Q: The target is a tail assembly protein, with this sequence: MTTNSPVVVTMKDIRACKMCSGGTRDFFRRHNMDWSKFLAEGLPEEQFIATGDAMAMQVVNKARERHGR

The starting design is an antibody Fv: VH: EVQLVESGGALVQPGRSLRLSCAASGFSSDGGAMHWVRQAPGKGLEWVSGIADFGGGTGYADSVKGRFTISRDNAKNSLYLQVNSLRAEDTALYYCVKIVALVNKSSGPVTRNYYWGQGTLVTVSS VL: DIVMTQFPLSLPVTPGEPASISCRSSQSLQVSPGIYLLDWYLQKPGQSPQLLIYLNSRRTSGVPDRFSGSGSGTDFTLKISRVEAEDVGVYYCMQFRDPRTFGQGTRLEIK

A model of the two together, with the target as the first chain:
Amino acid sequence: MTTNSPVVVTMKDIRACKMCSGGTRDFFRRHNMDWSKFLAEGLPEEQFIATGDAMAMQVVNKARERHGR
Amino acid sequence: EVQLVESGGALVQPGRSLRLSCAASGFSSDGGAMHWVRQAPGKGLEWVSGIADFGGGTGYADSVKGRFTISRDNAKNSLYLQVNSLRAEDTALYYCVKIVALVNKSSGPVTRNYYWGQGTLVTVSS
Amino acid sequence: DIVMTQFPLSLPVTPGEPASISCRSSQSLQVSPGIYLLDWYLQKPGQSPQLLIYLNSRRTSGVPDRFSGSGSGTDFTLKISRVEAEDVGVYYCMQFRDPRTFGQGTRLEIK
């Protein structure tokens, strides 16, 4: 039995929500989120959840689905 | 100094329409998630509508779906609410709300604040 | 919409004593383990509301540590360890899981 990894949001999840990379970069800038780290390894779901943004929550939902949650 | 200034509230008859406006100033960036929240006289808070930070996703409370339309103009740093087919139960002070949430790069907590205007009063009476 | 029920609706408190405000949601507000989509607001007399606690348990900058939030699932509590005169107002819980709804409010008054 394998333990679940922490849910990490990546560009796959952005694309699954049909959001463009330009709009995502602006979102990251407005929330002080690390764009380079996101592209390289993703970011933990908590950063997206904590923004309280409805579209960020849709992205988290896709990431959780991808992780089998 | 951040400011949100609402306008467009009035006394109107049932079935009429209004356009509420909210001018934002002093924020470090344009855009971001914004909402309309109303408070009927002597009553509690009710979320009415919101527009997401990016992607333009909008949402509405069931009580206003099909009658209210939220929009924004980033060039003017403005949020709008078109309120149609007004009813007596829509009588309220309408607040513009902007959410600012910042991730602390040093692994600190996310800072989240809601900025509220002073409200614009809509009164719907026969 | 998710219904938020607060109790009590009116809460008279002697200064220096603790206060506890409860909020119940009609559906779970959990989005992941330990993370609940619930905020607490205070509306002081004559003012716009202000955010006190976000994500159930995280204090906003400038909020004294006598305020704390706890709970899980559908049951949440805001506690004030020692009520002060400046704490007077109406406290609201708000869920933002789908879409956003406030509780009815709890009016805290000093006796």

How does it sit on the target?

A: Every structure and outcome here is a computed prediction, with no binding measurements behind it. Numbering runs sequentially along each chain.

In CDR-H2, heavy-chain Asp53 forms a salt bridge with target Arg30, while heavy-chain Phe54 lies against target Met19, Gly23 and Phe27. CDR-H3 runs along target His31 and Asn32. The light chain covers target Ile49 and Met57 and makes polar contacts with target Glu45 and Glu46.

Q: In the first step, how does heavy-chain p.Gly32Asp/light-chain p.Ser32His rank against the parent sequence, meaning the best design so far?

A: Far below it in predicted binding, so the parent stays. Light-chain Ser32 hydrogen-bonds to target Glu45 in the parent, and heavy-chain Gly32 grazes target Arg30. The variant cannot be placed reliably, so its contacts offer no explanation.

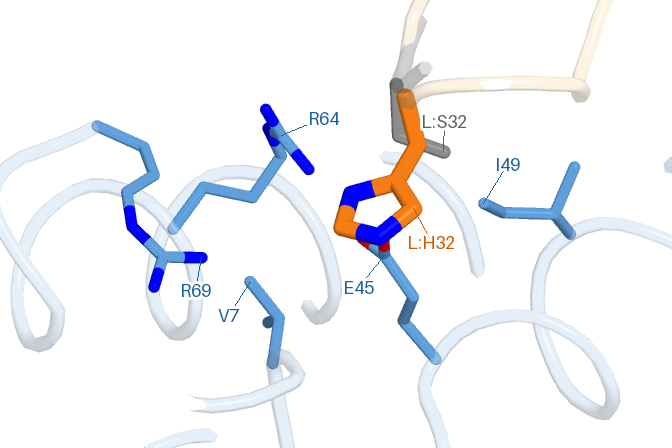
Light-chain p.Ser32His is overlaid on the parent's pose near target Glu45, Ile49 and Arg64, with the old side chain gray, the new one orange and target residues blue. In every panel, a dashed line is a polar contact in that particular model; the text goes by what most predictions agree on, which may be fewer bonds.

Q: Is binding impaired by heavy-chain p.Lys105Gln/light-chain p.Leu37Val?

A: No, it is predicted to be enhanced, and this becomes the parent sequence. Heavy-chain Lys105 simply rests against target Asn32. Glutamine, whose amide can both donate and accept hydrogen bonds, bonds to that residue's side chain and backbone and also touches target Asp34. Light-chain position 37 meets target Met57 either way. The new bonds are the likelier cause, though neither substitution is tested alone.

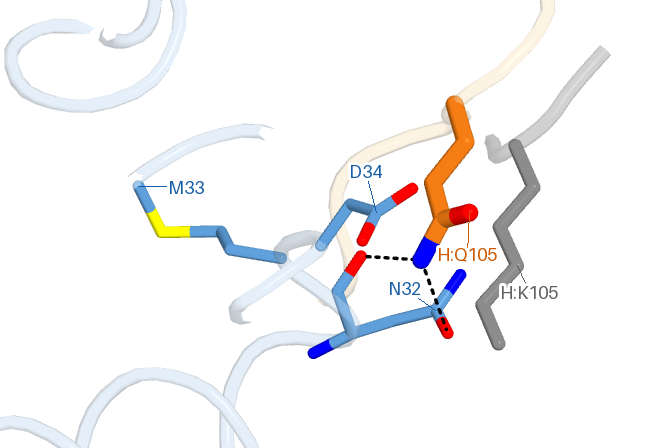
Heavy-chain p.Lys105Gln is shown with target Asn32, Met33 and Asp34.

Q: Would I regret ordering heavy-chain p.Asp53Glu/p.Phe54Ile?

A: Probably; predicted binding gets worse, and the parent stays. Glutamate keeps the salt bridge to target Arg30, though it lies near the like charge of target Asp53. In this parent, heavy-chain Phe54 nestles among target Ile14, Met19, Thr24, Phe27, Met55 and Val59. Isoleucine reaches only Met19 and Phe27 of these, suggesting that it underfills a largely hydrophobic pocket.

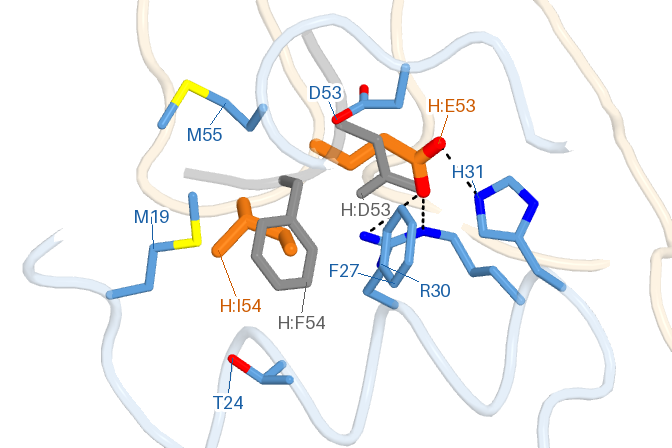
Heavy-chain p.Asp53Glu/p.Phe54Ile is shown with target Met19, Phe27, Arg30 and Asp53.

Q: What happens to predicted affinity with heavy-chain p.Ala33Asn/light-chain p.Val31Tyr?

A: It rises, and both substitutions are carried forward. In CDR-L1, light-chain Tyr31 retains valine's contacts with target Ile49 and Met57, reaches target Val60, and hydrogen-bonds to target Asn61 and the Met57 backbone. A ring tipped with a hydroxyl plausibly suits this partly greasy, partly polar helix. Heavy-chain Asn33 only skims the target, like the alanine before it, but may contribute.

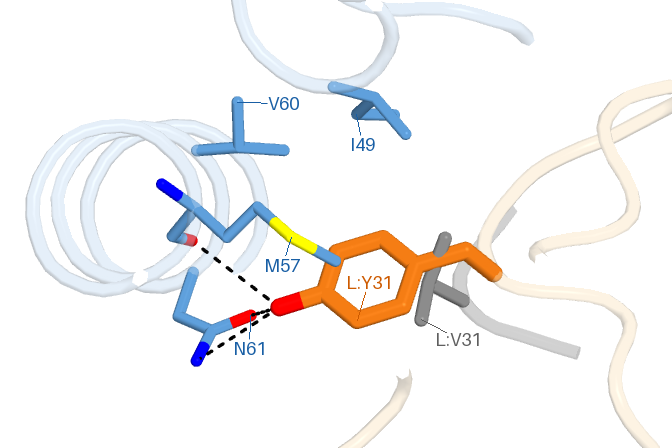
Light-chain p.Val31Tyr is shown with target Ile49, Met57, Val60 and Asn61.

Q: Where does heavy-chain p.Ala52Ser/light-chain p.Pro99Gly rank against the parent sequence?

A: Above it in predicted binding, making it the new parent. Heavy-chain Ser52 keeps alanine's contact with target Met55 and adds a hydrogen bond to target Asp53 with little extra bulk. Light-chain position 99 has no lasting target contact before or after, so any effect there is presumably indirect.

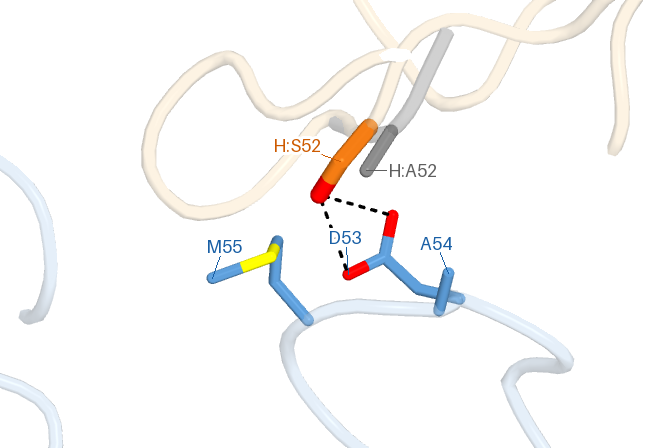
Heavy-chain p.Ala52Ser is shown with target Asp53, Ala54 and Met55.

Q: Does heavy-chain p.Phe54Ile/p.Val100Leu impair binding?

A: Yes, in the prediction, so it is set aside. Isoleucine again touches only target Met19 and Phe27, giving up the rest of the phenylalanine's pocket. Neither residue at heavy-chain position 100 steadily engages the target. Two steps now point toward the missing ring, although neither isolates it.

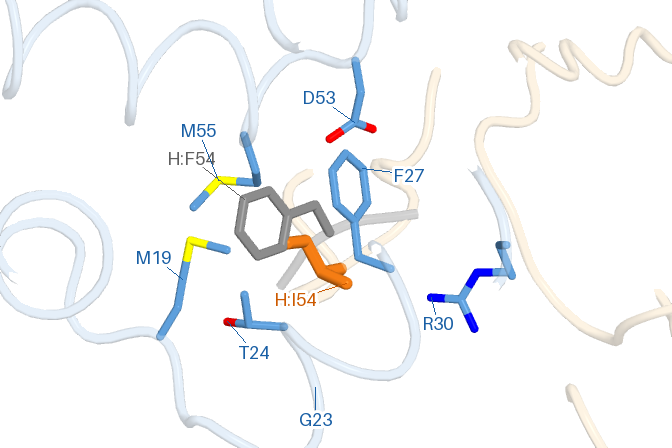
Heavy-chain p.Phe54Ile is shown with target Met19, Thr24, Phe27 and Met55.

Q: Is heavy-chain p.Asp53Met/p.Ala101Gln an order I'd regret?

A: Probably; modelled binding is far worse, and the parent stands. Methionine still leans on target Phe27 and Arg30 but lacks the carboxylate that pairs with target Arg30 and hydrogen-bonds to target His31. The aspartate's backbone hydrogen bonds vanish too. Heavy-chain Gln101 keeps alanine's contacts and adds a bond to the target Ala50 backbone, apparently without making up the loss.

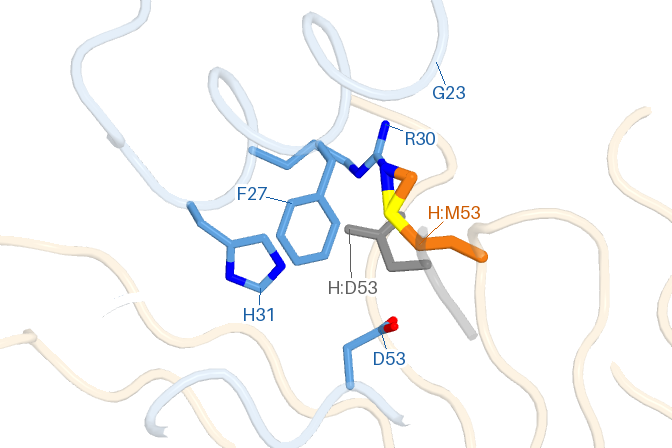
Heavy-chain p.Asp53Met is shown with target Phe27, Arg30 and His31.

Q: Describe the change in predicted affinity with heavy-chain p.Asn33Asp/p.Phe54Pro.

A: It falls steeply, and neither substitution is kept. Heavy-chain position 33 still touches target Asp53, but now sets one negative charge beside another. Proline meets only target Gly23 and Met55, and neighbouring heavy-chain Asp53 stops resting against target Phe27 and Arg30. Repulsion, a vacated pocket and a distorted loop could all contribute.

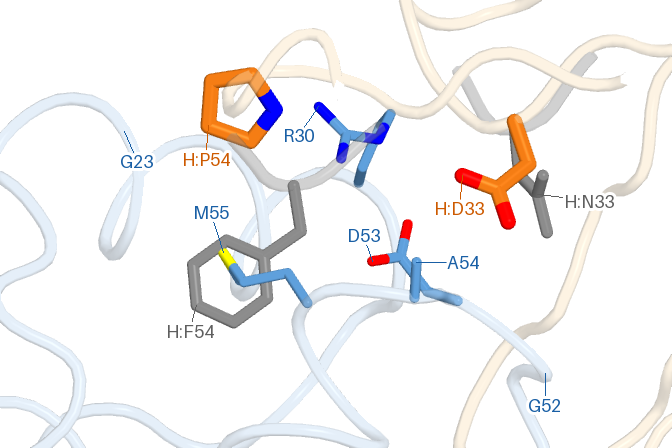
Heavy-chain p.Asn33Asp/p.Phe54Pro is shown near target Gly23, Asp53 and Met55, with the old binder overlaid on the new pose.

Q: How does heavy-chain p.Gln105Leu/light-chain p.Tyr31Leu rank?

A: Far below the parent sequence in predicted binding, so it is dropped. Heavy-chain Leu105 touches target Gln47 instead of bonding to target Asn32. Light-chain Leu31 keeps target Ile49 and gains a backbone hydrogen bond with target Arg64, but loses target Met57, Val60 and Asn61. Leucine's side chain cannot hydrogen-bond, which may matter at either site.

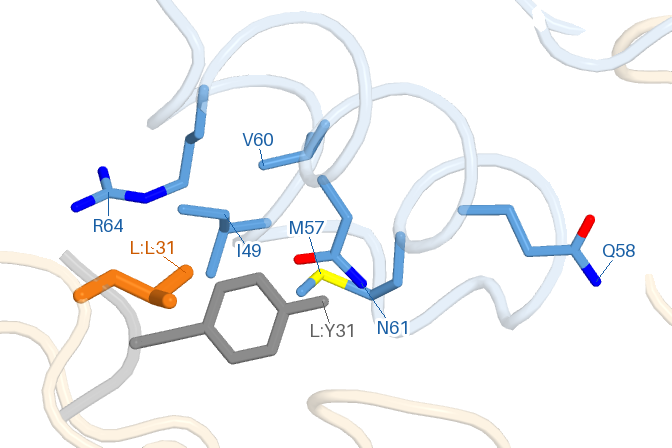
Light-chain p.Tyr31Leu is shown with target Ile49, Met57, Asn61 and Arg64.

Q: Is binding impaired by light-chain p.Tyr31Arg/p.Pro33Asp?

A: Yes, it is predicted to be severely impaired, and the parent stays. Arginine reproduces tyrosine's hydrogen bonds, yet loses target Val60 and brings positive charge near target Arg64. Light-chain Asp33 gives up proline's contact with target Asn4. Those hydrogen bonds alone seem insufficient to offset such changes.

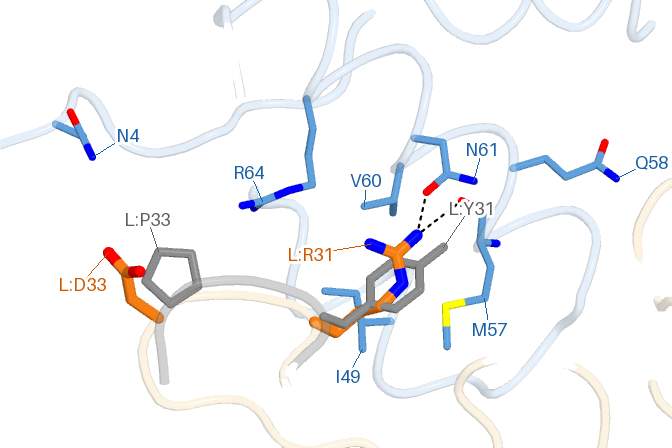
Light-chain p.Tyr31Arg/p.Pro33Asp is shown with target Asn4, Met57, Val60, Asn61 and Arg64.

Q: Would I regret ordering heavy-chain p.Leu102Tyr/light-chain p.Leu55Met?

A: Not really; expected binding is about the same, though the parent is retained. Tyrosine trades leucine's contact with target His31 for contact and a hydrogen bond with target Asn32. In CDR-L2, methionine keeps target Ala50 and adds target Ile49, while light-chain Val37 loses target Met57. The gains and losses may cancel.

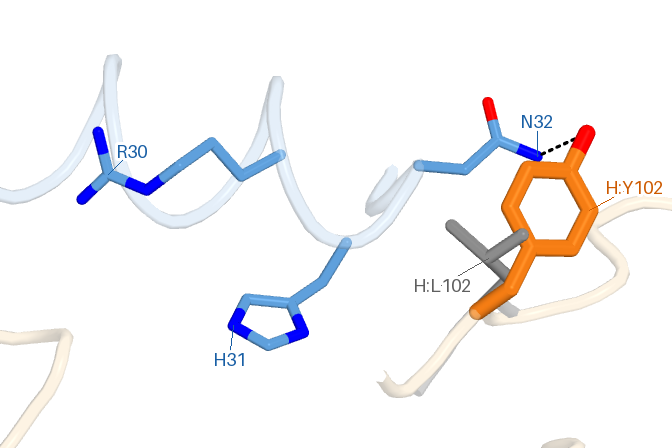
Heavy-chain p.Leu102Tyr is shown with target Arg30, His31 and Asn32.

Q: How does predicted affinity respond to heavy-chain p.Ser52Tyr/p.Val103Ile?

A: It falls, leaving the parent unchanged. Tyrosine lies against target Asp53 and Ala54, without serine's hydrogen bond or its contact with target Met55, perhaps because the ring is too bulky. Heavy-chain Ile103 preserves valine's backbone bonds with target His31 and Asn32 and its contacts with target Met33 and Gln47, although heavy-chain Val110 loses the latter residue.

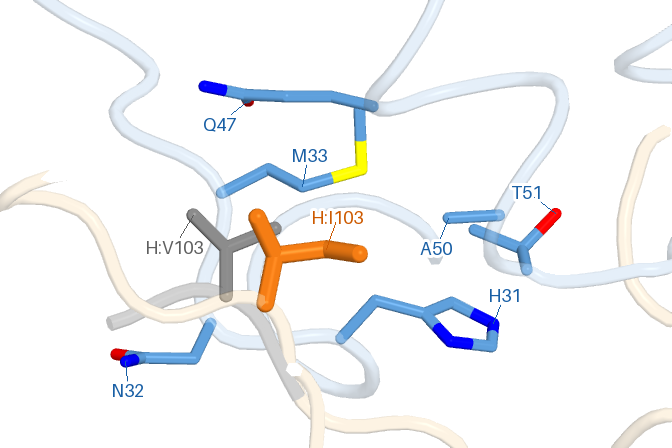
Heavy-chain p.Val103Ile is shown with target His31, Asn32, Met33 and Gln47.

Q: Where would you rank heavy-chain p.Asp53Gln/light-chain p.Arg97Lys?

A: Below the parent sequence in predicted binding, so it is not adopted. Neutral glutamine stays against target Phe27 and Arg30 but forfeits the salt bridge and the bond to target His31, which suggests that the charge matters. Light-chain Lys97 also loses arginine's faint touch on target Met57.

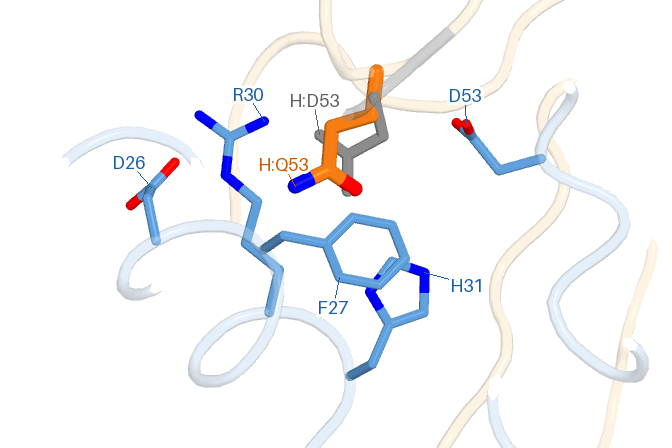
Heavy-chain p.Asp53Gln is shown with target Phe27, Arg30 and His31.

Q: Does heavy-chain p.Ala101Leu/p.Val103Ile impair binding?

A: Yes, computed binding weakens, and the parent stays. Both positions keep their contacts, and leucine even adds target Ala50. However, heavy-chain Val110 loses target Gln47 and Ala50, and light-chain Val37 loses target Met57. Larger side chains in CDR-H3 may hold other binder residues off the surface.

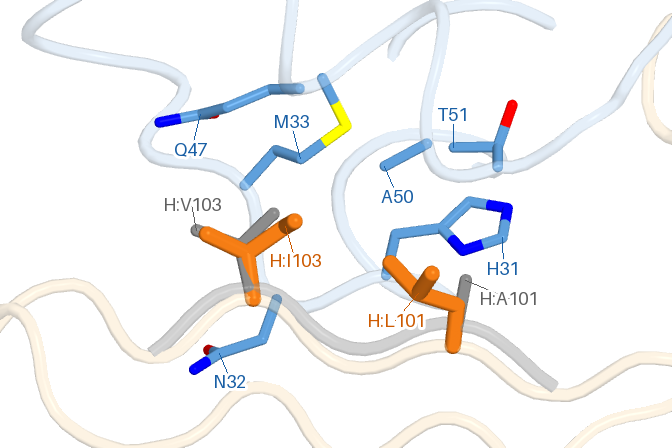
Heavy-chain p.Ala101Leu/p.Val103Ile is shown with target His31, Gln47, Ala50 and Thr51.

Q: Is heavy-chain p.Asp53Gln/light-chain p.Phe96Val something I'd regret ordering?

A: Probably; predicted binding is far worse, so the parent is kept. The step removes the carboxylate facing target Arg30 and the CDR-L3 ring covering target Gly52 and Met57. No trustworthy placement emerges for the variant, so blaming those losses is an inference from the parent alone.

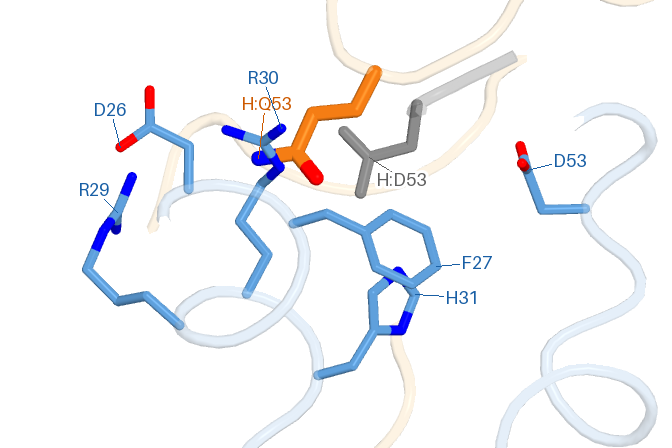
Heavy-chain p.Asp53Gln is overlaid on the parent's pose near target Phe27, Arg30 and His31.

Q: Which design is best overall?

A: The one combining heavy-chain p.Ala33Asn/p.Ala52Ser/p.Lys105Gln with light-chain p.Val31Tyr/p.Leu37Val/p.Pro99Gly. Its predicted binding is far better than the starting design's, with moderate confidence in the modelled interface.

Its sequence is: VH: EVQLVESGGALVQPGRSLRLSCAASGFSSDGGNMHWVRQAPGKGLEWVSGISDFGGGTGYADSVKGRFTISRDNAKNSLYLQVNSLRAEDTALYYCVKIVALVNQSSGPVTRNYYWGQGTLVTVSS VL: DIVMTQFPLSLPVTPGEPASISCRSSQSLQYSPGIYVLDWYLQKPGQSPQLLIYLNSRRTSGVPDRFSGSGSGTDFTLKISRVEAEDVGVYYCMQFRDGRTFGQGTRLEIK

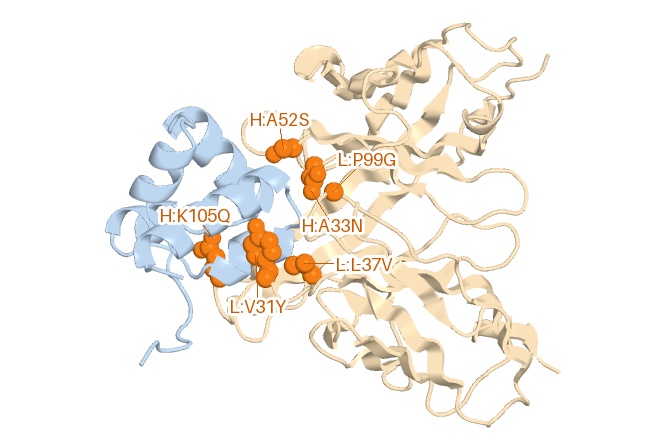
The whole final complex shows the target in pale blue and the binder in pale orange, with side chains that differ from the start as orange spheres.

Q: What does this target want from a binder?

A: Because substitutions come in pairs, preferences at single positions are inferred. In CDR-H2, the predictions favor a small hydrogen-bonding residue at heavy-chain 52, aspartate at heavy-chain 53 to engage target Arg30 and His31, and phenylalanine at heavy-chain 54 to fill the pocket around target Met19, Phe27 and Met55.

They also favor an amide at heavy-chain 105 for target Asn32, and compact heavy-chain Ala101 and Val103, whose backbones bond to target His31. Light-chain 31 is best served by tyrosine, which combines hydrophobic contact with hydrogen bonds, and light-chain Phe96 is tentatively worth keeping.

The predictions argue against neutralizing heavy-chain Asp53, removing the rings at heavy-chain 54 or light-chain 31, adding bulk at heavy-chain 52, 101 or 103, and introducing like charges beside target Asp53 or Arg64.